Swapping side chains on a minibinder for Mini-ribonuclease 3

Our target is Mini-ribonuclease 3 from Eubacteriales, a compact member of the RNase III family. The site is a mostly helical surface flanked by loops, and the binder is an 87-residue miniprotein. Every structure and outcome here is a prediction, with no binding measurements behind it.

Target sequence: MNNQDCSAAVYAYVGDAVLEVYIREKLASSGISDTGTLSAMAQKLVCAEAQSLRLENILPLLSDEETTVYRLGRNHKTKTTPKHSTPGQYHRATGFEAVFGWLHLSGKTERARELFSAAYSDI

Starting binder: NAREIYRALFRYEEAIAKSGKLSPAEKVRLFRRLLRVVKRELKKVPKSWRKRYEIAKDLVKIQIKHYEKEARKERARNGGGGSSSNQ

In silico complex, binder last:
Amino acid sequence: MNNQDCSAAVYAYVGDAVLEVYIREKLASSGISDTGTLSAMAQKLVCAEAQSLRLENILPLLSDEETTVYRLGRNHKTKTTPKHSTPGQYHRATGFEAVFGWLHLSGKTERARELFSAAYSDI
Amino acid sequence: NAREIYRALFRYEEAIAKSGKLSPAEKVRLFRRLLRVVKRELKKVPKSWRKRYEIAKDLVKIQIKHYEKEARKERARNGGGGSSSNQ
Repeated sequence: MNNQDCSAAVYAYVGDAVLEVYIREKLASSGISDTGTLSAMAQKLVCAEAQSLRLENILPLLSDEETTVYRLGRNHKTKTTPKHSTPGQYHRATGFEAVFGWLHLSGKTERARELFSAAYSDI
Repeated sequence: NAREIYRALFRYEEAIAKSGKLSPAEKVRLFRRLLRVVKRELKKVPKSWRKRYEIAKDLVKIQIKHYEKEARKERARNGGGGSSSNQ
């Protein structure tokens, strides 16, 4: 009995915020204190296009349960796609976010940060 | 390969950004050199890697703009009547 009753959309909703925090933490060590500059950099790293690319680093690392959550988020149907991403990028980004949201809501913070570090290990 | 070069570009970016010894003007010069390298590599990388390098290009441009602003602030503080020091 855990938060598996939450819809995949709710997981992605939470995951969007979780990833934003992690990205901002990463940029906080850059030496830049101008928040306008930090926000511009964060946007380039957190958008659906960037998330779909980072997903490639962690797909082979996901547990069976995490893979199920990813697929639920990826397969969530919508009639609209953000103007600056392809449908595939948007769906993959939604699945990516859902994993982080589910881990956070499940209290698995250490695992969430491990996967984030792997996803963004190239930068 | 594209992944190894990509990692190297970000490590160089990090070294420039975090240097306590480089002035803002020196950081601008080094980031502009890095930008030229990123643009050159972008022409060569496989299609599957192009978007990663486009994002890197945008990030380097954001940092150039930031340090150009910082360099102007530093010159304004130093140029009002004091001697400049060459480093």

On the target, a helical stretch presents T37, A40, M41, K44 and L45, followed by E49, A50, L53, R54 and E56. The binder's third helix lies along this surface and reaches I32 in a neighboring loop, while its first helix meets D122 and I123 at the end of the target chain. Swaps are always in the binder, and each is made on the working design, meaning the best so far.

We begin with I55L/H66F, both in the third helix. I55 rests against the target's K44 and A50, and H66 against its I32 and T37. The design ranks far lower, and we drop it. The binder can no longer be placed reliably, so there are no new contacts to interpret. Leucine shifts the side chain's branch point and phenylalanine gives up histidine's hydrogen bonding, but we cannot tell which matters.

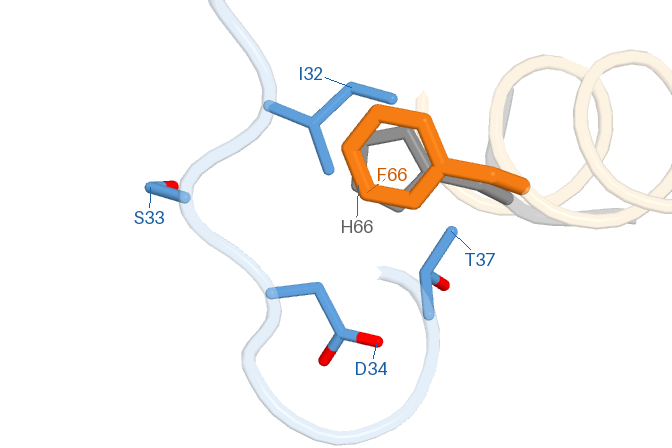
H66F with target residues I32, S33, D34 and T37, showing the old side chain in gray, the new one in orange and the target's residues in blue. Only one of the repeated predictions is pictured each time, with dashes for its possible hydrogen bonds; the discussion ignores those that don't recur across predictions.

Next is F10Y, in the first helix, where the phenylalanine lies against the target's I123. Predicted affinity is about the same, so F10 stays. Tyrosine makes the same contact, which suggests that the ring does the work and the hydroxyl adds little.

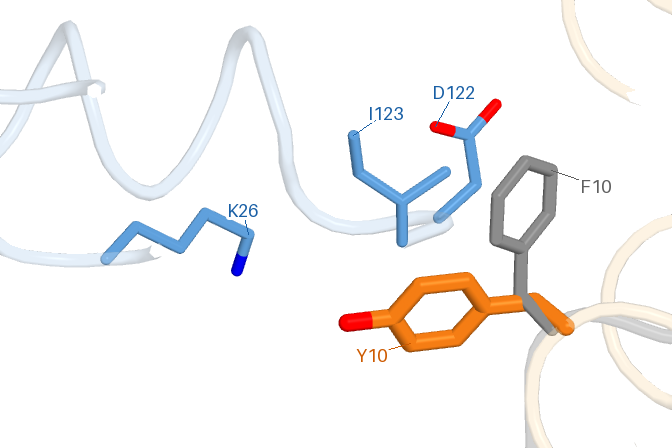
F10Y with target residues K26, D122 and I123.

One turn back, R7K replaces an arginine that leans on the target's D122. The ranking hardly moves, and we keep arginine. Lysine also meets D122, and the binder's K18 gains a contact with target S30. Either long, positive side chain seems to suit this acidic neighbor.

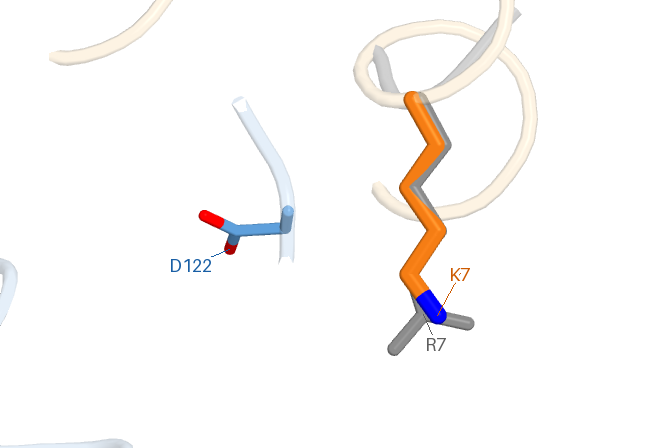
R7K with target residue D122.

Now take I55V, at the isoleucine touching the target's K44 and A50. The modelled interaction gets weaker, and the swap is set aside. Valine only grazes target K44 and L45 and no longer meets A50. Being a carbon shorter, it probably leaves this spot underfilled. Gains elsewhere, binder K18 against target S29 and a hydrogen bond from binder H66 to target T37, do not compensate.

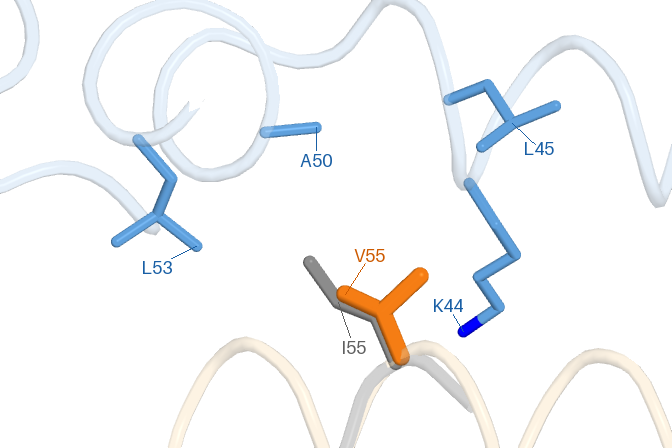
I55V with target residues K44, L45, A50 and L53.

Further along the third helix, Q63L replaces a glutamine lying against the target's M41. Predicted affinity is higher, and this becomes the working design. Leucine keeps the M41 contact, and the binder's H66 gains a hydrogen bond to target T37. A nonpolar side chain is a natural neighbor for methionine, though the gain could also come from how the helix settles.

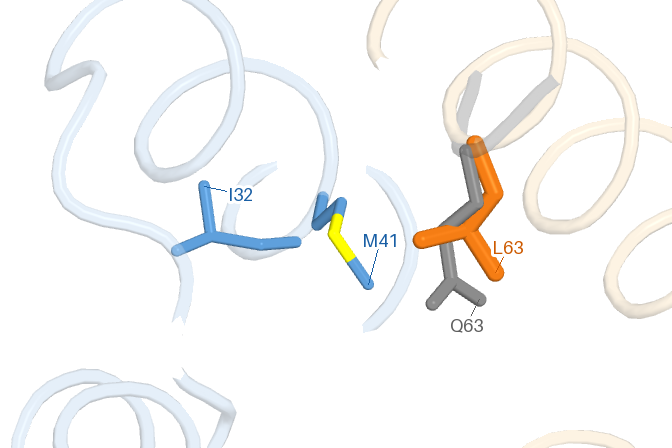
Q63L with target residues I32 and M41.

The binder's D58, also in the third helix, sits against the target's K44 and forms a salt bridge with it. With D58A, the design ranks far lower, so aspartate stays. Alanine still touches K44, but the lysine has lost its negative partner, which is the likely cost.

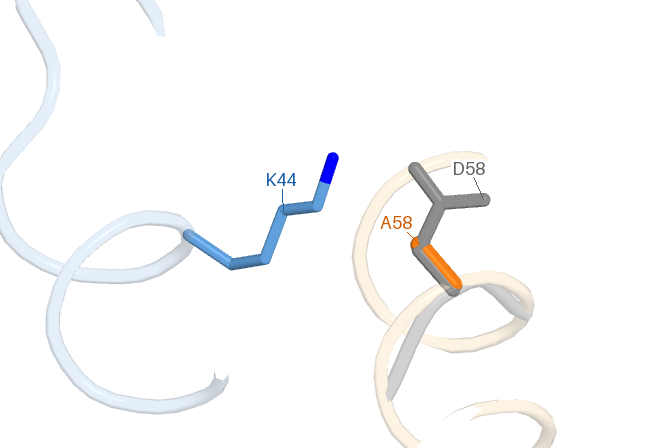
D58A with target residue K44.

F10Y comes up again, now alongside L63, with the phenylalanine still against the target's I123. The modelled interaction is essentially unchanged, and we leave F10 in place. Tyrosine holds the I123 contact as before, so the two rings look interchangeable in both backgrounds.

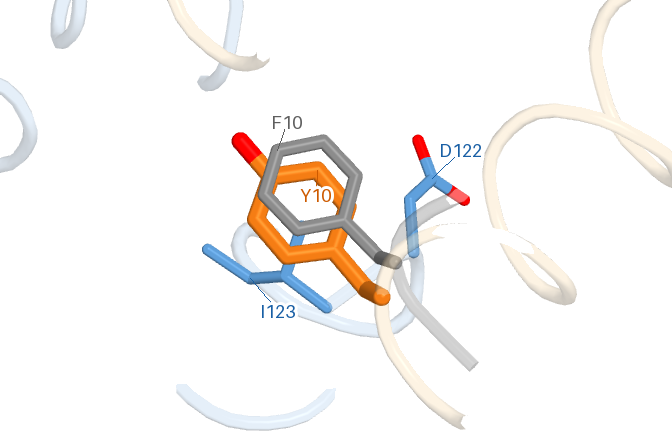
F10Y with target residues D122 and I123.

D58Y puts an aromatic ring in place of the aspartate paired with the target's K44. Predicted affinity is much lower, and the swap is discarded. Tyrosine touches K44 but offers it no charge. The binder's K69 gains a salt bridge to target D34, while its R3, Y6 and L59 lose contacts with target D122, I123 and K44, respectively. Extra bulk apparently cannot stand in for the acid, and it may shift the whole binder.

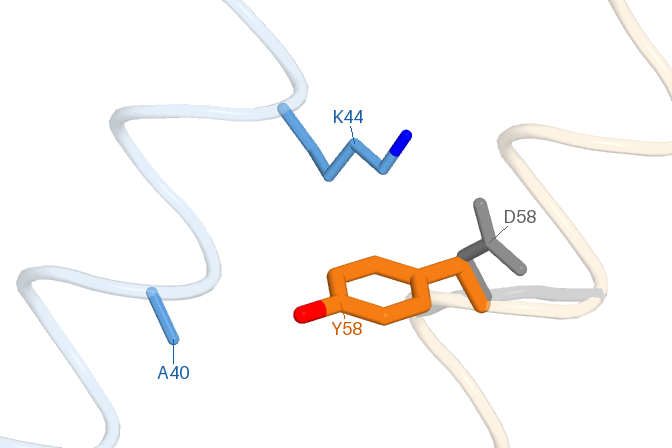
D58Y with target residues A40 and K44.

Early in the third helix, K51Y replaces a lysine lying across the target's E49 and L53. The modelled interaction gets much weaker, so we keep lysine. Tyrosine touches both residues too, but over in the first helix, R3 loses its salt bridge to target D122, and Y6 loses target D122 and I123. Perhaps the rigid ring fits here only by moving the binder away from the target's tail.

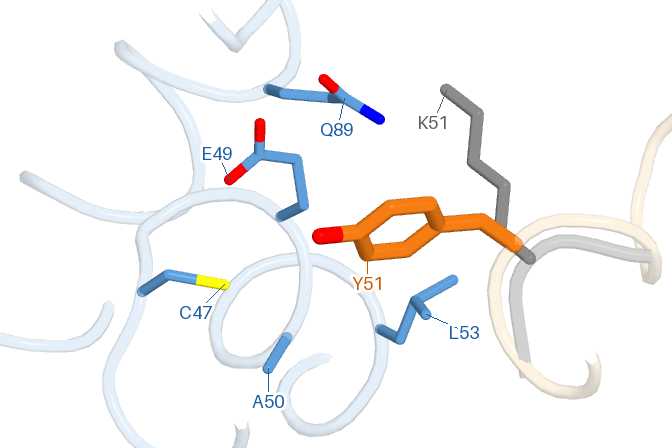
K51Y with target residues C47, E49, A50, L53 and Q89.

D58E lengthens the acid that pairs with the target's K44 by one carbon. It ranks about level with the working design, which keeps D58. Glutamate contacts K44, although the salt bridge is no longer seen. Taken with alanine and tyrosine, this suggests that a negative charge near the lysine matters more than the exact geometry of the pair.

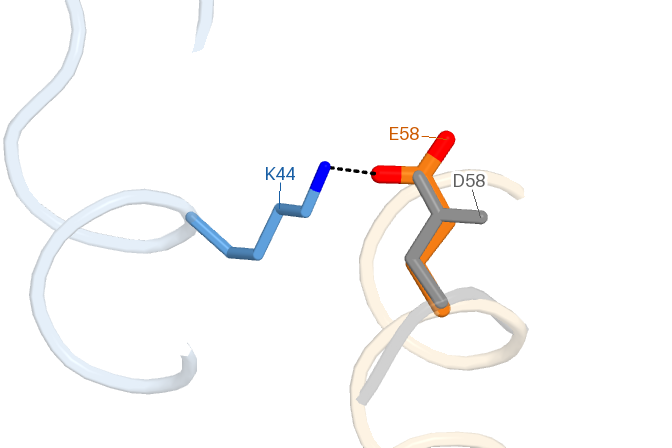
D58E with target residue K44.

Y67Q changes a third-helix tyrosine that only brushes the target's I32. Predicted affinity is lower, and tyrosine is retained. Glutamine makes no lasting contact with the target. So light a touch hardly explains the loss; the ring may also shelter I32 or support the binder's own fold.

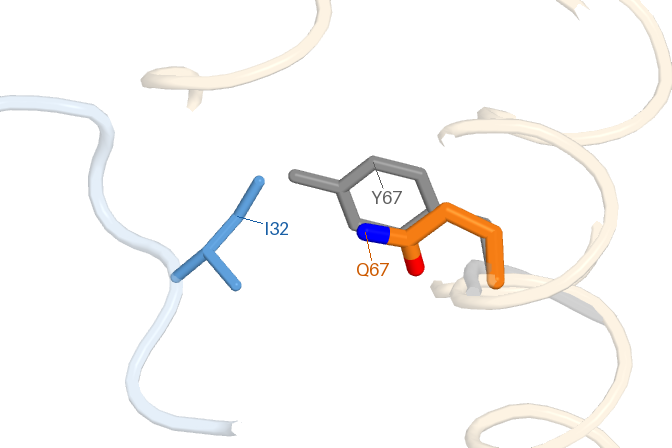
Y67Q with target residue I32.

Back in the first helix we have Y6W/F10H. Y6 lies against the target's D122 and I123, and F10 against I123. This design ranks lower, and neither swap is kept. Tryptophan meets D122 but loses I123, while histidine touches both. The target's isoleucine may be less well covered by nonpolar rings, but we cannot divide the loss between the swaps.

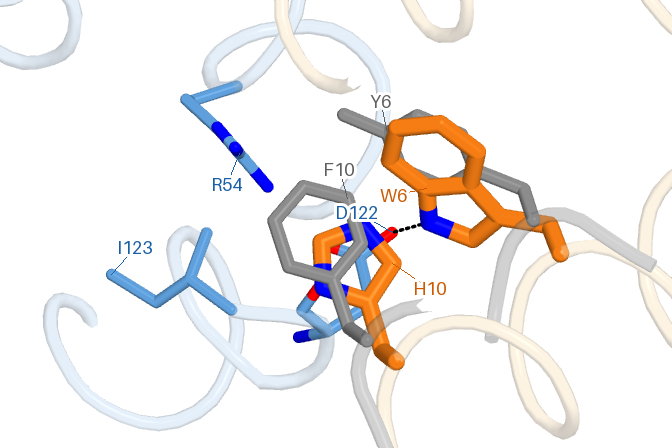
Y6W/F10H with target residues R54, D122 and I123.

A turn further on, E14H replaces a glutamate with no regular contact on the target. The modelled interaction gets stronger, and H14 joins the working design. Histidine makes only a glancing contact with target I123, which explains little. Removing a negative charge near the target's acidic tail may be the real benefit.

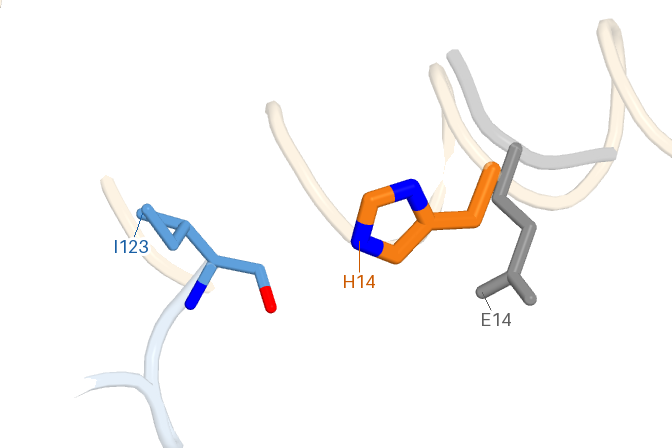
E14H with target residue I123.

F10I trades the ring beside the target's I123 for a branched aliphatic side chain. Predicted affinity is lower, so phenylalanine remains. Isoleucine still reaches I123, but the binder's R3 and R7 lose target D122, and its Y6 loses I123. Since tyrosine is tolerated here, a broad aromatic ring probably helps seat this whole stretch of helix.

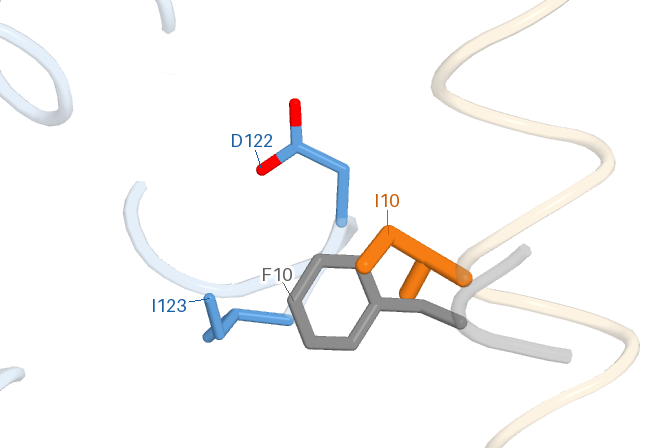
F10I with target residues D122 and I123.

Near the start of that helix, R3E reverses the charge of an arginine that forms a salt bridge with the target's D122. The result ranks lower and is not carried forward. Glutamate finds no stable partner, and binder Y6 loses target I123. Binder R52 is no longer close to the like-charged target R54, but any relief is evidently too small. An acid is probably unwelcome near D122.

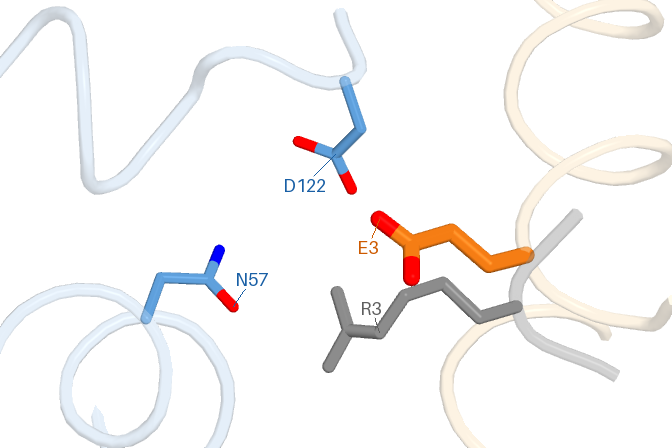
R3E with target residues N57 and D122.

A17N/K51Q changes both helices. A17, in the first, just grazes the target's S30, while K51 lies across the target's E49 and L53, here with a salt bridge to E49. Predicted affinity is higher, and both swaps enter the working design. Asparagine reaches target I32. Glutamine keeps the E49 and L53 contacts and trades the salt bridge for a hydrogen bond to target Q89. Either swap could be responsible, but position 51 evidently can do without a positive charge, so tyrosine's trouble there was more likely its shape.

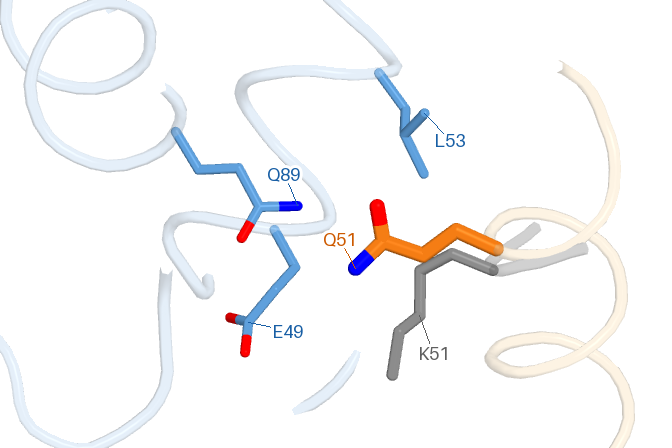
K51Q with target residues E49, L53 and Q89.

R52Y/L59Y brings two rings into the third helix. R52 touches the target's L53 and forms a salt bridge with its E56, though it sits near the positive R54. L59 rests on the target's M41 and K44. The modelled interaction gets weaker, and we keep both original residues.

Y52 meets target E49 and L53 and hydrogen bonds to Q89, while Y59 adds target L45. The binder's R3, Y6 and R7 pick up target E56, L53 and N57, respectively. But the salt bridge from position 52 is gone, binder Q51 loses E49 and L53, and binder Y6 loses I123. The interface seems to rearrange around the added bulk, and neither swap can be singled out.

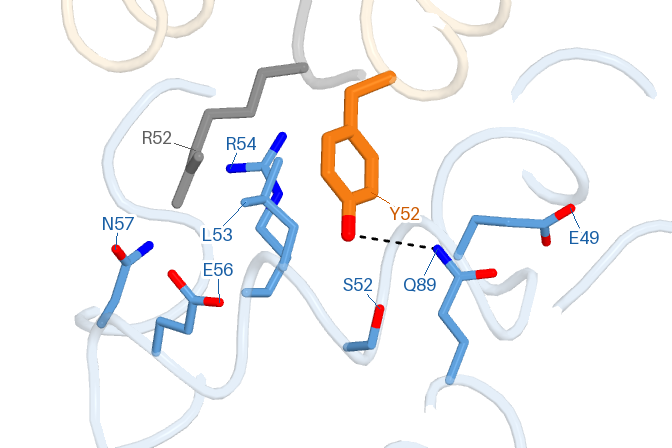
R52Y with target residues E49, S52, L53, R54, E56, N57 and Q89.

Y6N changes a first-helix tyrosine that lies against the target's D122 and I123 and, in the working design, hydrogen bonds to its R54. The design ranks far lower, so Y6 stays. Asparagine keeps only a faint contact with D122, and binder R52 again sits away from target R54. The short side chain presumably cannot span the distance that tyrosine covers with its ring and hydroxyl.

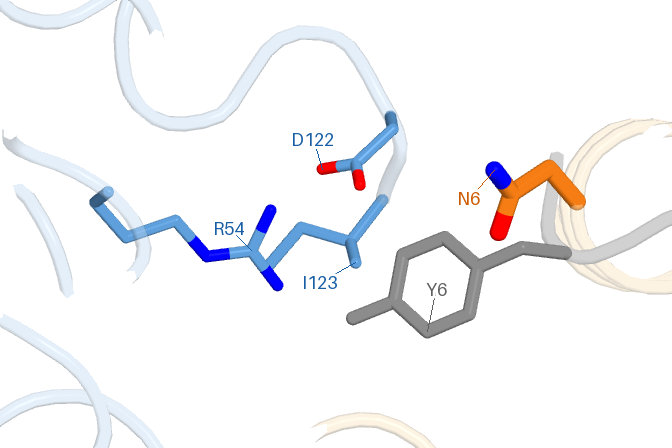
Y6N with target residues R54, D122 and I123.

L63S puts a small polar residue in place of the leucine against the target's M41. Predicted affinity shows no real change, and leucine is kept. Serine only skims M41, and binder K18 gains a contact with target S30. This tempers our reading of Q63L: if serine does about as well, that gain may owe more to removing glutamine than to leucine's nonpolar contact.

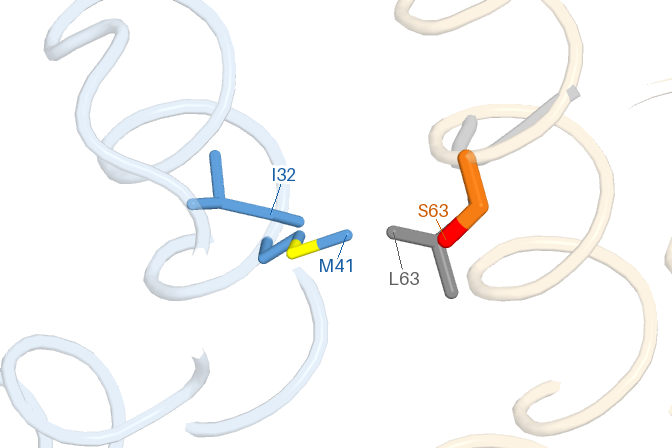
L63S with target residues I32 and M41.

The best design overall therefore carries E14H/A17N/K51Q/Q63L. It ranks far higher than the starting binder, and its interface is predicted with confidence.

Final binder: NAREIYRALFRYEHAINKSGKLSPAEKVRLFRRLLRVVKRELKKVPKSWRQRYEIAKDLVKILIKHYEKEARKERARNGGGGSSSNQ

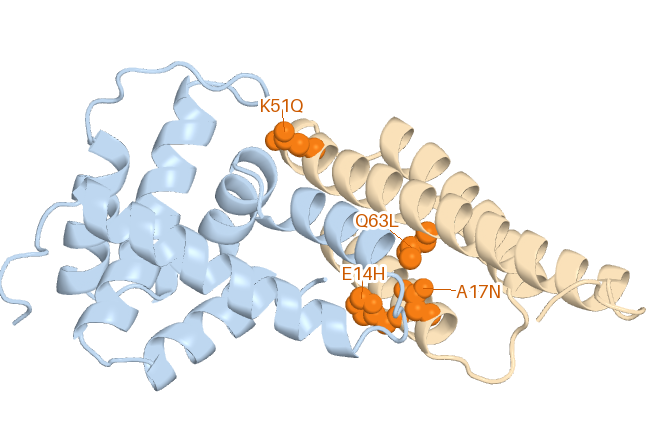
The whole final complex, with the target in pale blue, the binder in pale orange and the side chains that differ from the start as orange spheres.

So what does this target want? In the binder's third helix, the predictions favor an acid at 58, aspartate or glutamate, facing target K44, and isoleucine over valine at 55, against target A50. Around them, binder L59 and I62 cover target M41, H66 hydrogen bonds to target T37, and R52 pairs with target E56, although none of these four is tested alone. Position 51 does well with a flexible polar side chain, 63 accepts leucine or serine, and 67 prefers tyrosine to glutamine.

In the first helix, facing the target's D122 and I123, the predictions favor tyrosine at 6, phenylalanine or tyrosine at 10, arginine at 3, either arginine or lysine at 7, and histidine at 14. Asparagine at 17, introduced together with Q51, reaches the target's I32 loop. The things to avoid are acids at 3 and 14, a neutral residue at 58, a short side chain at 6 and a bulky ring at 51. Throughout, a swap that keeps its own contact can still rank lower when neighboring residues lose theirs.